Interviewer: The target is primosomal protein I from Enterobacterales: MARIRTIKPEFWTDEDMAEVSEPACLLAIGLLNYADDEGYFNANPKLIKAAVFPIREPSVPIPVLIRELSNCGYLSMFSTPDGKHFGVITNFLKHQVVNKPKESKIKGLPIVPYEYGTDTVQVPLGMDQGSGK

The starting binder is a nanobody, numbered sequentially along its chain: QVQLVESGGGVVQAGGSLRLSCAASGSGIRIYEMAWYRQAPGNVRRLVAAIYVVSGHINYEDSVRGRFTISRDNAENTVSLQMNSLKPEDTAIYYCNVLYSEEGETEVYSSWGQGTQVTVSS

Predicted starting complex, target first:
């Protein structure tokens, strides 16, 4: 369920965020509303699309924007053993005031590294494990 | 499907330079990101530099900013990493990575090169 969130002035002066594209910056803001009260979210691109970009079509696919945000340190990405992908907004609670926060259902999940293919692998970035249709 | 051809690794003395190159080939693909990652022994693979193809934005790891330059040749889908003022801590296996979709598809794929060793001796 989307929440009303704040954007502190420091968001606009963050030098790491200056290195991401404008669609990635817009996604960063939208993820604040999509994430739970501890900053965790399901990284299924279809769910993110439905929550953040239900009407507009970003010029770049959601998984690419997620990688921009992960590369700059805004997000930390992880997977679970069943192959689902999740993320957490770095320092979410440092920058959000959340009254009576609801405990994350994602935070306690068993974690494996966020998977990238090795050698020459055509593995969808965070998309297809049980939800990719 | 994308095929990656890497070149340019090797051994160099501290303060020296190397240029890595990675050519991405394939018909009917759209490339969204071209990047270099590196992995030192016992560590995780980490971003060195990325070009976000659609926006043109470039991201650098802090420790290489000002010393490394990533560039792309649009016509050949080739990404290069010019590495100057090399330090022993830059020693790692360097991997080319490409994010792409096949024409007419919405899925995004990640393809990695085989890796090329860069060794910086004192």
């Amino acid at each position: 369920m989307a929440r009303i969130r704040t954007i502190k002035p420091e968001f606009w002066t963050d030098e790491d965020m200056a290195e991401v594209s404008e669609p990635a910056c817009l996604l960063a803001i939208g993820l604040l509303n999509y994430a739970d009260d501890e900053g965790y979210f399901n990284a299924n691109p279809k769910l993110i699309k439905a929550a953040v970009f239900p009407i507009r079509e970003p010029s770049v696919p959601i998984p690419v924007l997620i990688r921009e945000l992960s590369n700059c340190g805004y997000l930390s990405m992880f997977s679970t053993p069943d192959g689902k992908h999740f993320g957490v907004i770095t320092n979410f609670l440092k920058h959000q005031v959340v009254n009576k926060p609801k405990e994350s259902k994602i935070k306690g999940l068993p974690i494996v590294p966020y998977e990238y293919g090795t050698d020459t692998v055509q593995v969808p970035l965070g998309m297809d494990q049980g939800s990719g249709k | 499907q994308v095929q990656l051809v890497e070149s340019g690794g090797g051994v160099v003395q501290a303060g020296g330079s190397l240029r890595l190159s990675c050519a991405a080939s394939g018909s009917g693909i759209r490339i969204y990101e071209m990047a270099w990652y590196r992995q030192a022994p016992g560590n995780v693979r980490r971003l060195v530099a990325a070009i976000y193809v659609v926006s043109g934005h470039i991201n650098y790891e802090d420790s290489v900013r000002g010393r490394f330059t990533i560039s792309r040749d649009n016509a050949e889908n080739t990404v290069s990493l010019q590495m100057n003022s090399l330090k022993p801590e830059d020693t790692a296996i360097y991997y080319c990575n490409v994010l792409y979709s096949e024409e007419g598809e919405t899925e995004v794929y990640s393809s990695w090169g085989q890796g090329t060793q860069v060794t910086v001796s004192s």

Designer: All the structures and binding effects here are computed predictions, not measurements.

Interviewer: In the first trial, is the Y109V variant predicted to bind less well than the starting design?

Designer: No, about as well. In the binder's CDR3 loop, Y109 rests against target Q122 and P124, whereas the smaller valine only grazes G117. The pose shifts and binder S110 gains a backbone hydrogen bond with target D119, which may compensate. The starting sequence remains the working design.

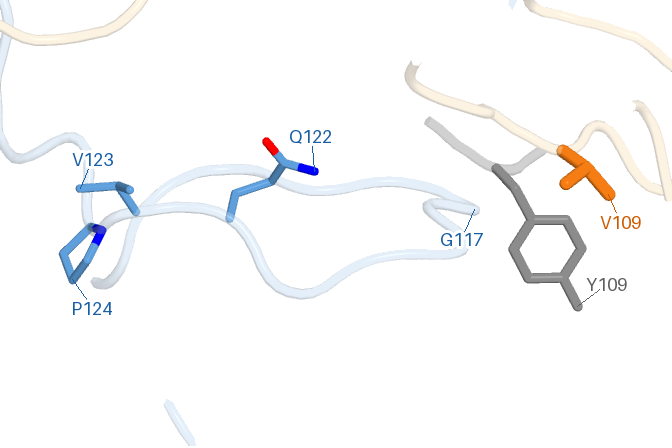
Y109V, with the old side chain gray, the new one orange, and target G117, Q122, V123 and P124 blue. These views use one predicted model apiece and draw its polar contacts as dashes; the text counts only contacts that most of the models share.

Interviewer: Is Y100W likely to hurt the interaction?

Designer: No, it probably stays about the same. This CDR3 tyrosine just brushes target Q122, and the larger tryptophan lies against it. Binder S110 also gains a hydrogen bond to target R67, but the added contacts bring no clear benefit, so Y100 stays.

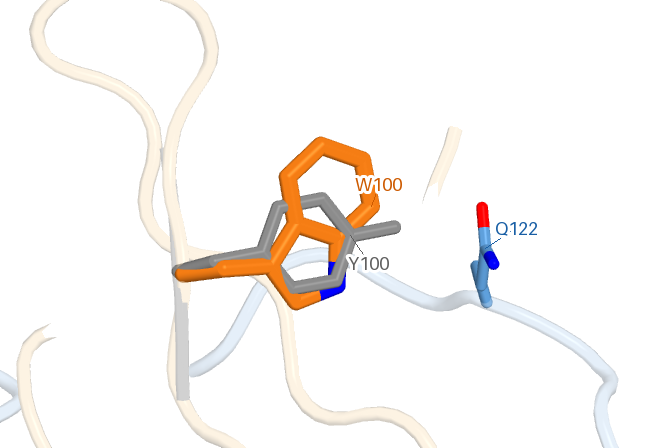
Y100W beside target Q122.

Interviewer: Would S110E strengthen the binder's grip?

Designer: Yes, predicted binding strengthens. The CDR3 serine makes a backbone hydrogen bond with target V123, while glutamate instead forms a salt bridge with target R67. That arginine already pairs with binder E33, and a second negative partner plausibly suits it. S110E joins the working design.

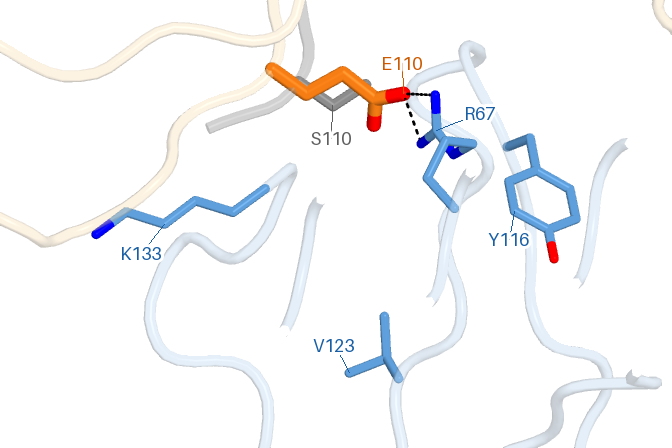
S110E with target R67, Y116, V123 and K133.

Interviewer: Should the combination of S101Q and T106E be avoided?

Designer: No, it boosts predicted binding, and both CDR3 mutations are kept. S101 has no steady contact, but the longer glutamine reaches target P61. Position 106 goes from grazing target P61 to grazing K46. The pose shifts, bringing binder Q1 against target D119 and binder L99 against target Y116, though binder Y37 loses its hydrogen bond to target N71. Neither mutation can be credited alone.

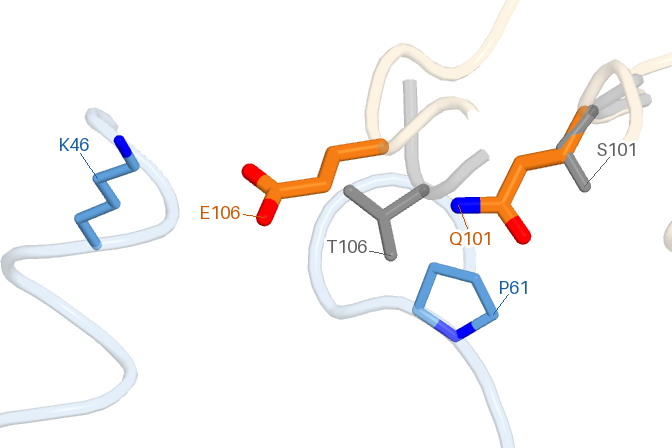
S101Q and T106E near target K46 and P61, with the old binder laid onto the new pose.

Interviewer: Does the V108I variant retain less affinity than the working design?

Designer: No, its predicted affinity is similar. Either CDR3 residue nestles against target P61, P63, V64 and Y116 and makes a backbone hydrogen bond with G117. The extra carbon finds no new partner, while binder L99 and Q101 lose touch with target V64 and P61, respectively. Valine stays.

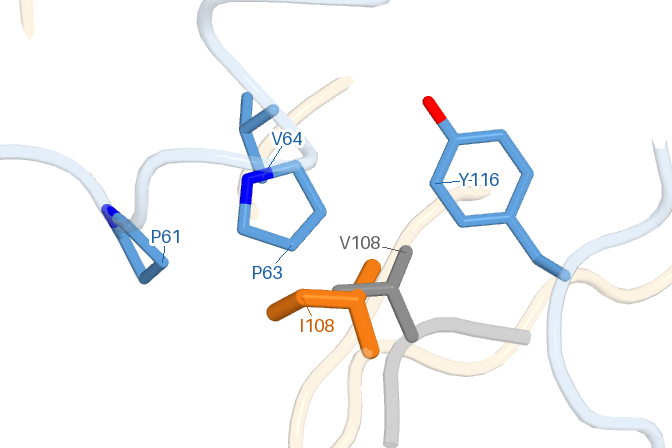
V108I among target P61, P63, V64 and Y116.

Interviewer: Does the L99R variant bind less well than the working design?

Designer: Yes, far less well in the prediction. L99 in CDR3 sits against target V64, R67 and Y116. Arginine hydrogen-bonds to the backbone of target P63, but puts a positive charge beside R67. The pose shifts, and binder E33 loses its packing against target R67 and its hydrogen bond to N71. Repulsion and lost nonpolar contact probably both contribute. Leucine stays.

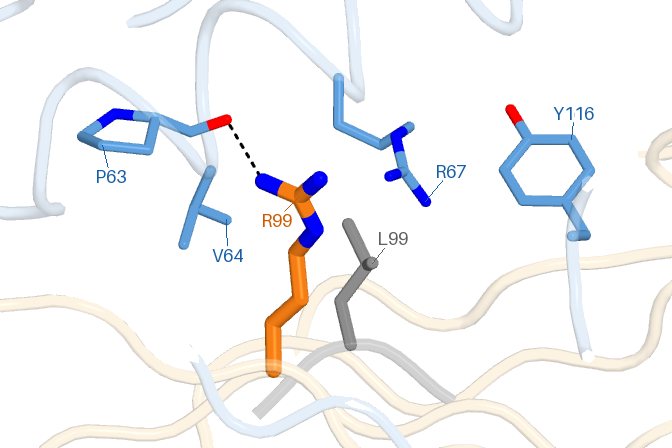
L99R with target P63, V64, R67 and Y116.

Interviewer: Is N97W together with L99E likely to hurt the interaction?

Designer: Yes, it likely hurts badly, and neither is kept. In CDR3, N97 hydrogen-bonds to target R67, which leucine also touches. The variant cannot be placed reliably, so its contacts are unknown. Tryptophan may crowd the site, or glutamate may suit leucine's partly nonpolar surroundings poorly despite the nearby positive charge.

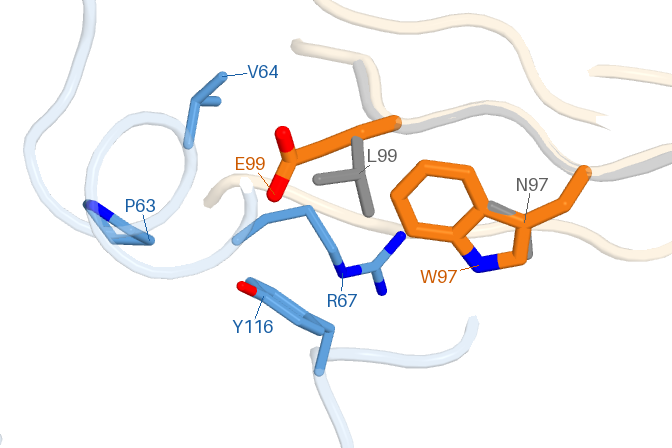
N97W and L99E laid onto the earlier design's pose, near target P63, V64, R67 and Y116.

Interviewer: Would Q101E tighten the grip?

Designer: No, computed binding stays roughly where it is. The two side chains have similar shapes and both lean on target P61, suggesting that charge matters little at this CDR3 position. Binder Y37 regains its hydrogen bond to target N71, but the working design keeps Q101.

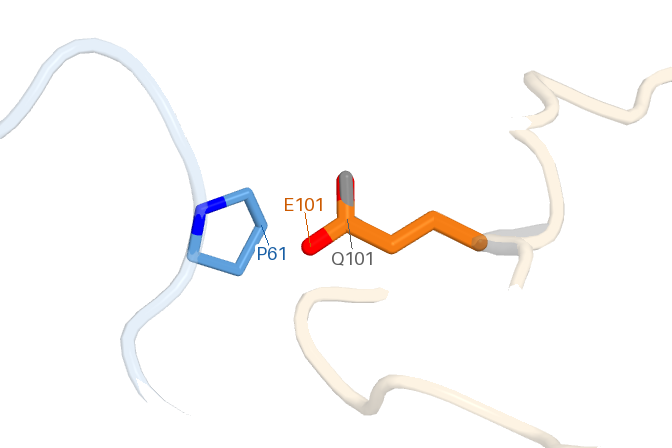
Q101E beside target P61, with the old binder laid onto the new pose.

Interviewer: Should Y109L be avoided?

Designer: Not necessarily; it is predicted to be neutral. Y109 now lies against target G117 and D119, and leucine keeps only G117. Binder V108 also loses its backbone hydrogen bond with that glycine. Y109 stays, though with valine tolerated earlier, its ring seems dispensable.

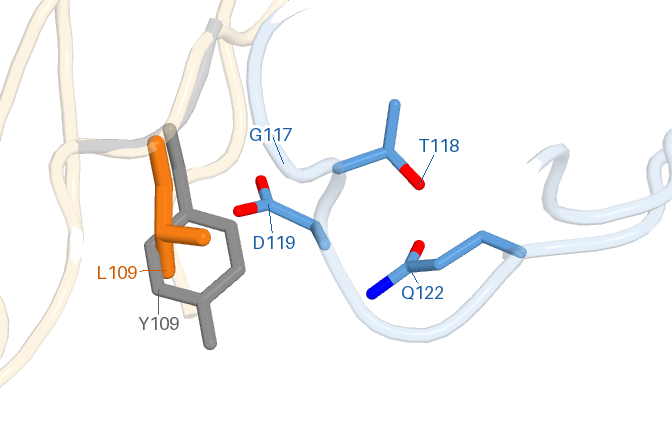
Y109L with target G117, T118, D119 and Q122.

Interviewer: Does the H57V variant retain less affinity than the working design?

Designer: No, it is predicted to hold more, and H57V is carried forward. In CDR2, histidine touches target E19, V20 and S21 and hydrogen-bonds to the V20 backbone. Valine keeps only the packing against E19 and V20, while binder N59 settles against target E19. A compact side chain may fit more comfortably, though the contacts don't fully explain the gain.

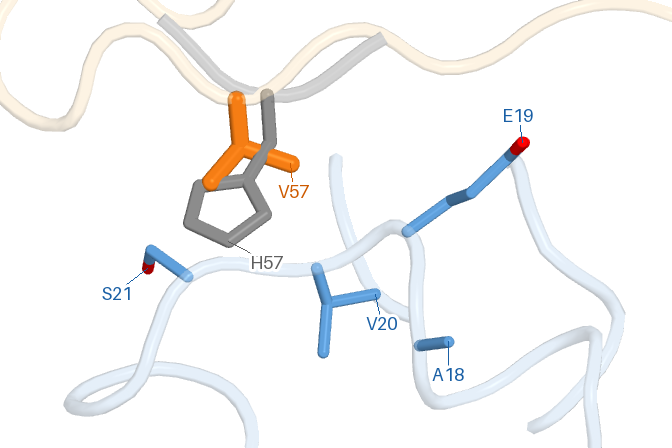
H57V alongside target A18, E19, V20 and S21.

Interviewer: Does a variant with L99K and Y100R bind less well?

Designer: Yes, predicted binding is far weaker, and both are dropped. The pair replaces the leucine beside target R67 and a tyrosine that now hydrogen-bonds to target D119. No trustworthy pose emerges. Lysine may repel R67, but this trial cannot separate the two mutations.

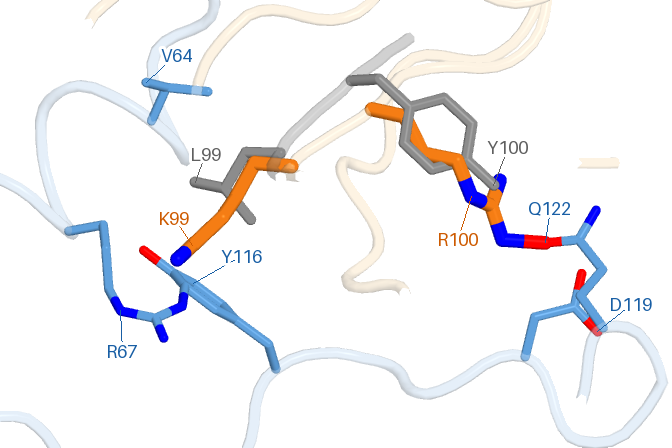
L99K and Y100R with target V64, R67, Y116 and D119.

Interviewer: Are I58V and S111L together likely to hurt?

Designer: No, the interaction probably stays much the same. Either residue at CDR2 position 58 only skims target E19. In CDR3, S111 has no steady partner, while leucine meets target T120. The pose shifts, and losses may offset that gain: binder E33 no longer packs against target R67, nor binder L99 against target Y116. Neither mutation is kept.

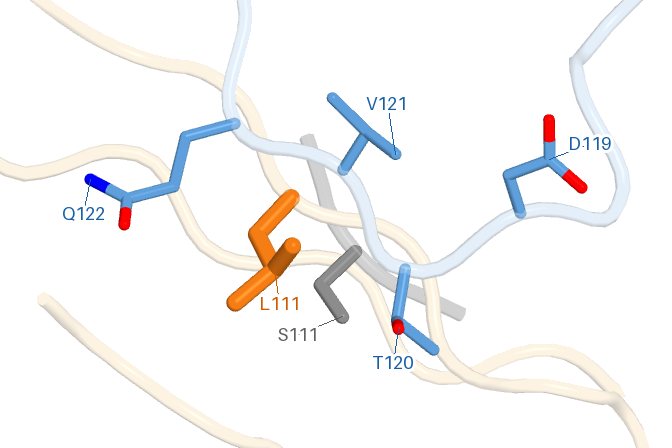
S111L near target D119, T120, V121 and Q122.

Interviewer: Would E33W with L99F strengthen the grip?

Designer: No, the modelled grip weakens greatly. Tryptophan in CDR1 lies against target R67, E68 and N71, but gives up glutamate's salt bridge to R67 and hydrogen bond to N71. Phenylalanine keeps target V64 and R67 and trades Y116 for L125. As the pose shifts, binder Y52 also loses its hydrogen bond to target N71. Added bulk seems a poor substitute for these polar links, and the pair is dropped.

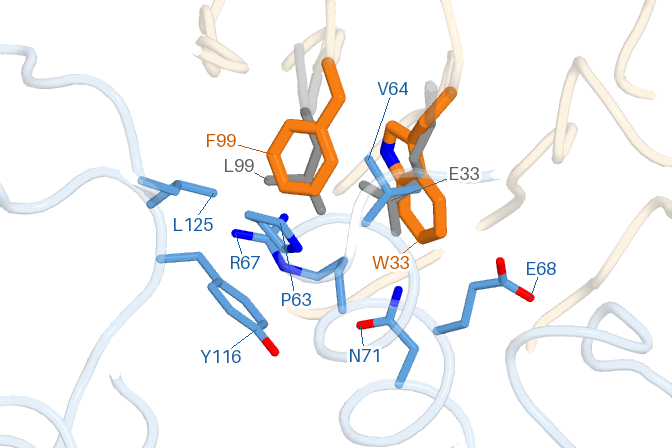
E33W and L99F with target V64, R67, E68, N71, Y116 and L125.

Interviewer: Should E33W with V108W be avoided?

Designer: Yes, predicted binding drops sharply, so neither is kept. There is no dependable pose to read contacts from. The binder again loses an acidic partner for target R67, and tryptophan may be too large for valine's place among target P61, P63, V64 and Y116.

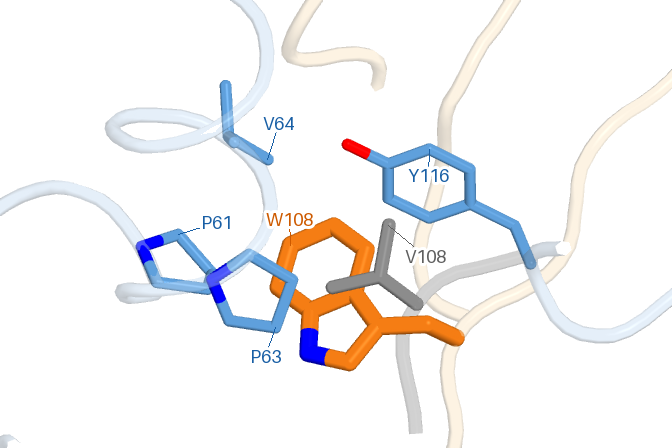
V108W laid onto the earlier design's pose, among target P61, P63, V64 and Y116.

Interviewer: Does a variant with Y32W and I58P retain less affinity?

Designer: Yes, it is expected to retain less, and is set aside. Either ring at CDR1 position 32 covers target V60, P61 and V64, and binder position 58 still just brushes target E19, so the contacts don't explain the loss. Proline might strain the CDR2 backbone, but neither mutation is tested alone.

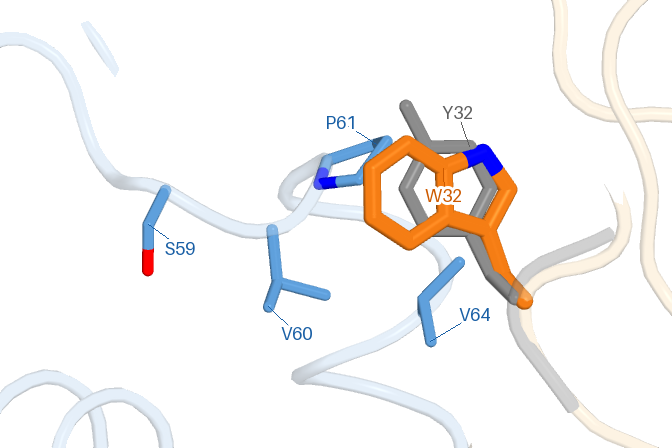
Y32W beside target S59, V60, P61 and V64.

Interviewer: On the current working design, does Y100W make binding weaker?

Designer: No, the variant is predicted to bind about as well. Tyrosine's hydrogen bond to target D119 gives way to tryptophan resting against the same residue, apparently an even trade. Y100 stays.

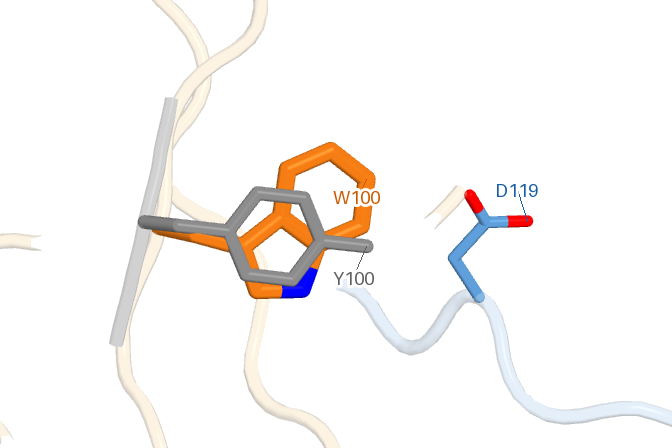
Y100W next to target D119.

Interviewer: Is combining L99R with Y100W likely to hurt the interaction?

Designer: Yes, it likely hurts severely, and neither is kept. Arginine again presses its charge against target R67, without leucine's contacts to V64 and Y116. In the shifted pose, binder W100 has no steady partner, and binder E33 loses its hydrogen bond to target N71. Since Y100W alone is neutral and L99R alone is very damaging, arginine is the probable cause.

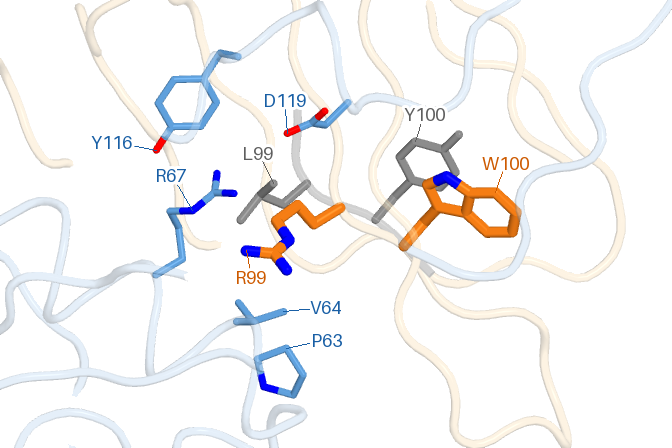
L99R and Y100W with target P63, V64, R67, Y116 and D119.

Interviewer: Which design comes out best overall?

Designer: The one carrying H57V, S101Q, T106E and S110E, which has a confidently modelled interface and is predicted to bind far better than the start: QVQLVESGGGVVQAGGSLRLSCAASGSGIRIYEMAWYRQAPGNVRRLVAAIYVVSGVINYEDSVRGRFTISRDNAENTVSLQMNSLKPEDTAIYYCNVLYQEEGEEEVYESWGQGTQVTVSS

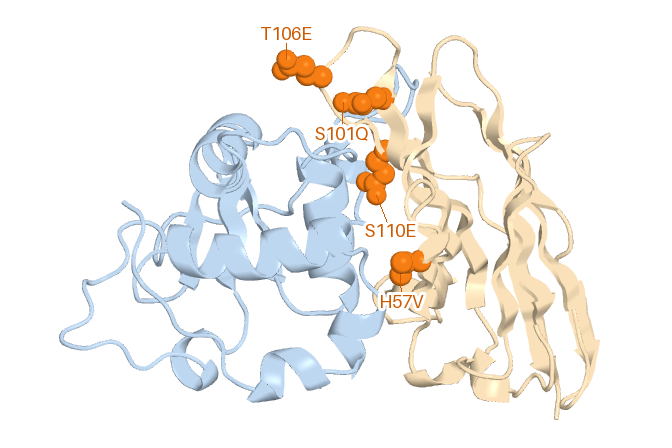
The whole final complex, with the target pale blue, the binder pale orange and the side chains that differ from the start as orange spheres.

Interviewer: What does this target want from a binder?

Designer: The predictions favor acidic and polar partners around target R67: salt bridges from binder E33 and E110, and hydrogen bonds from Y37 and N97. Binder E33 and Y52 also hydrogen-bond to target N71. Nearby, the target's V60, P61, P63, V64 and Y116 offer a largely nonpolar surface, covered by the binder's aromatic Y32 and modestly sized L99 and V108.

They also favor a compact valine at binder position 57, against target E19 and V20, and the Q101 and E106 pair. Binder positions 100 and 109 tolerate other aromatic and aliphatic residues, respectively.

Most clearly, the predictions argue against positive charge at binder position 99. Every variant replacing that leucine fares far worse, though only arginine is tested alone. Tryptophan at binder positions 32, 33, 97 or 108 and proline at 58 also look unfavorable, on the evidence of paired mutations only.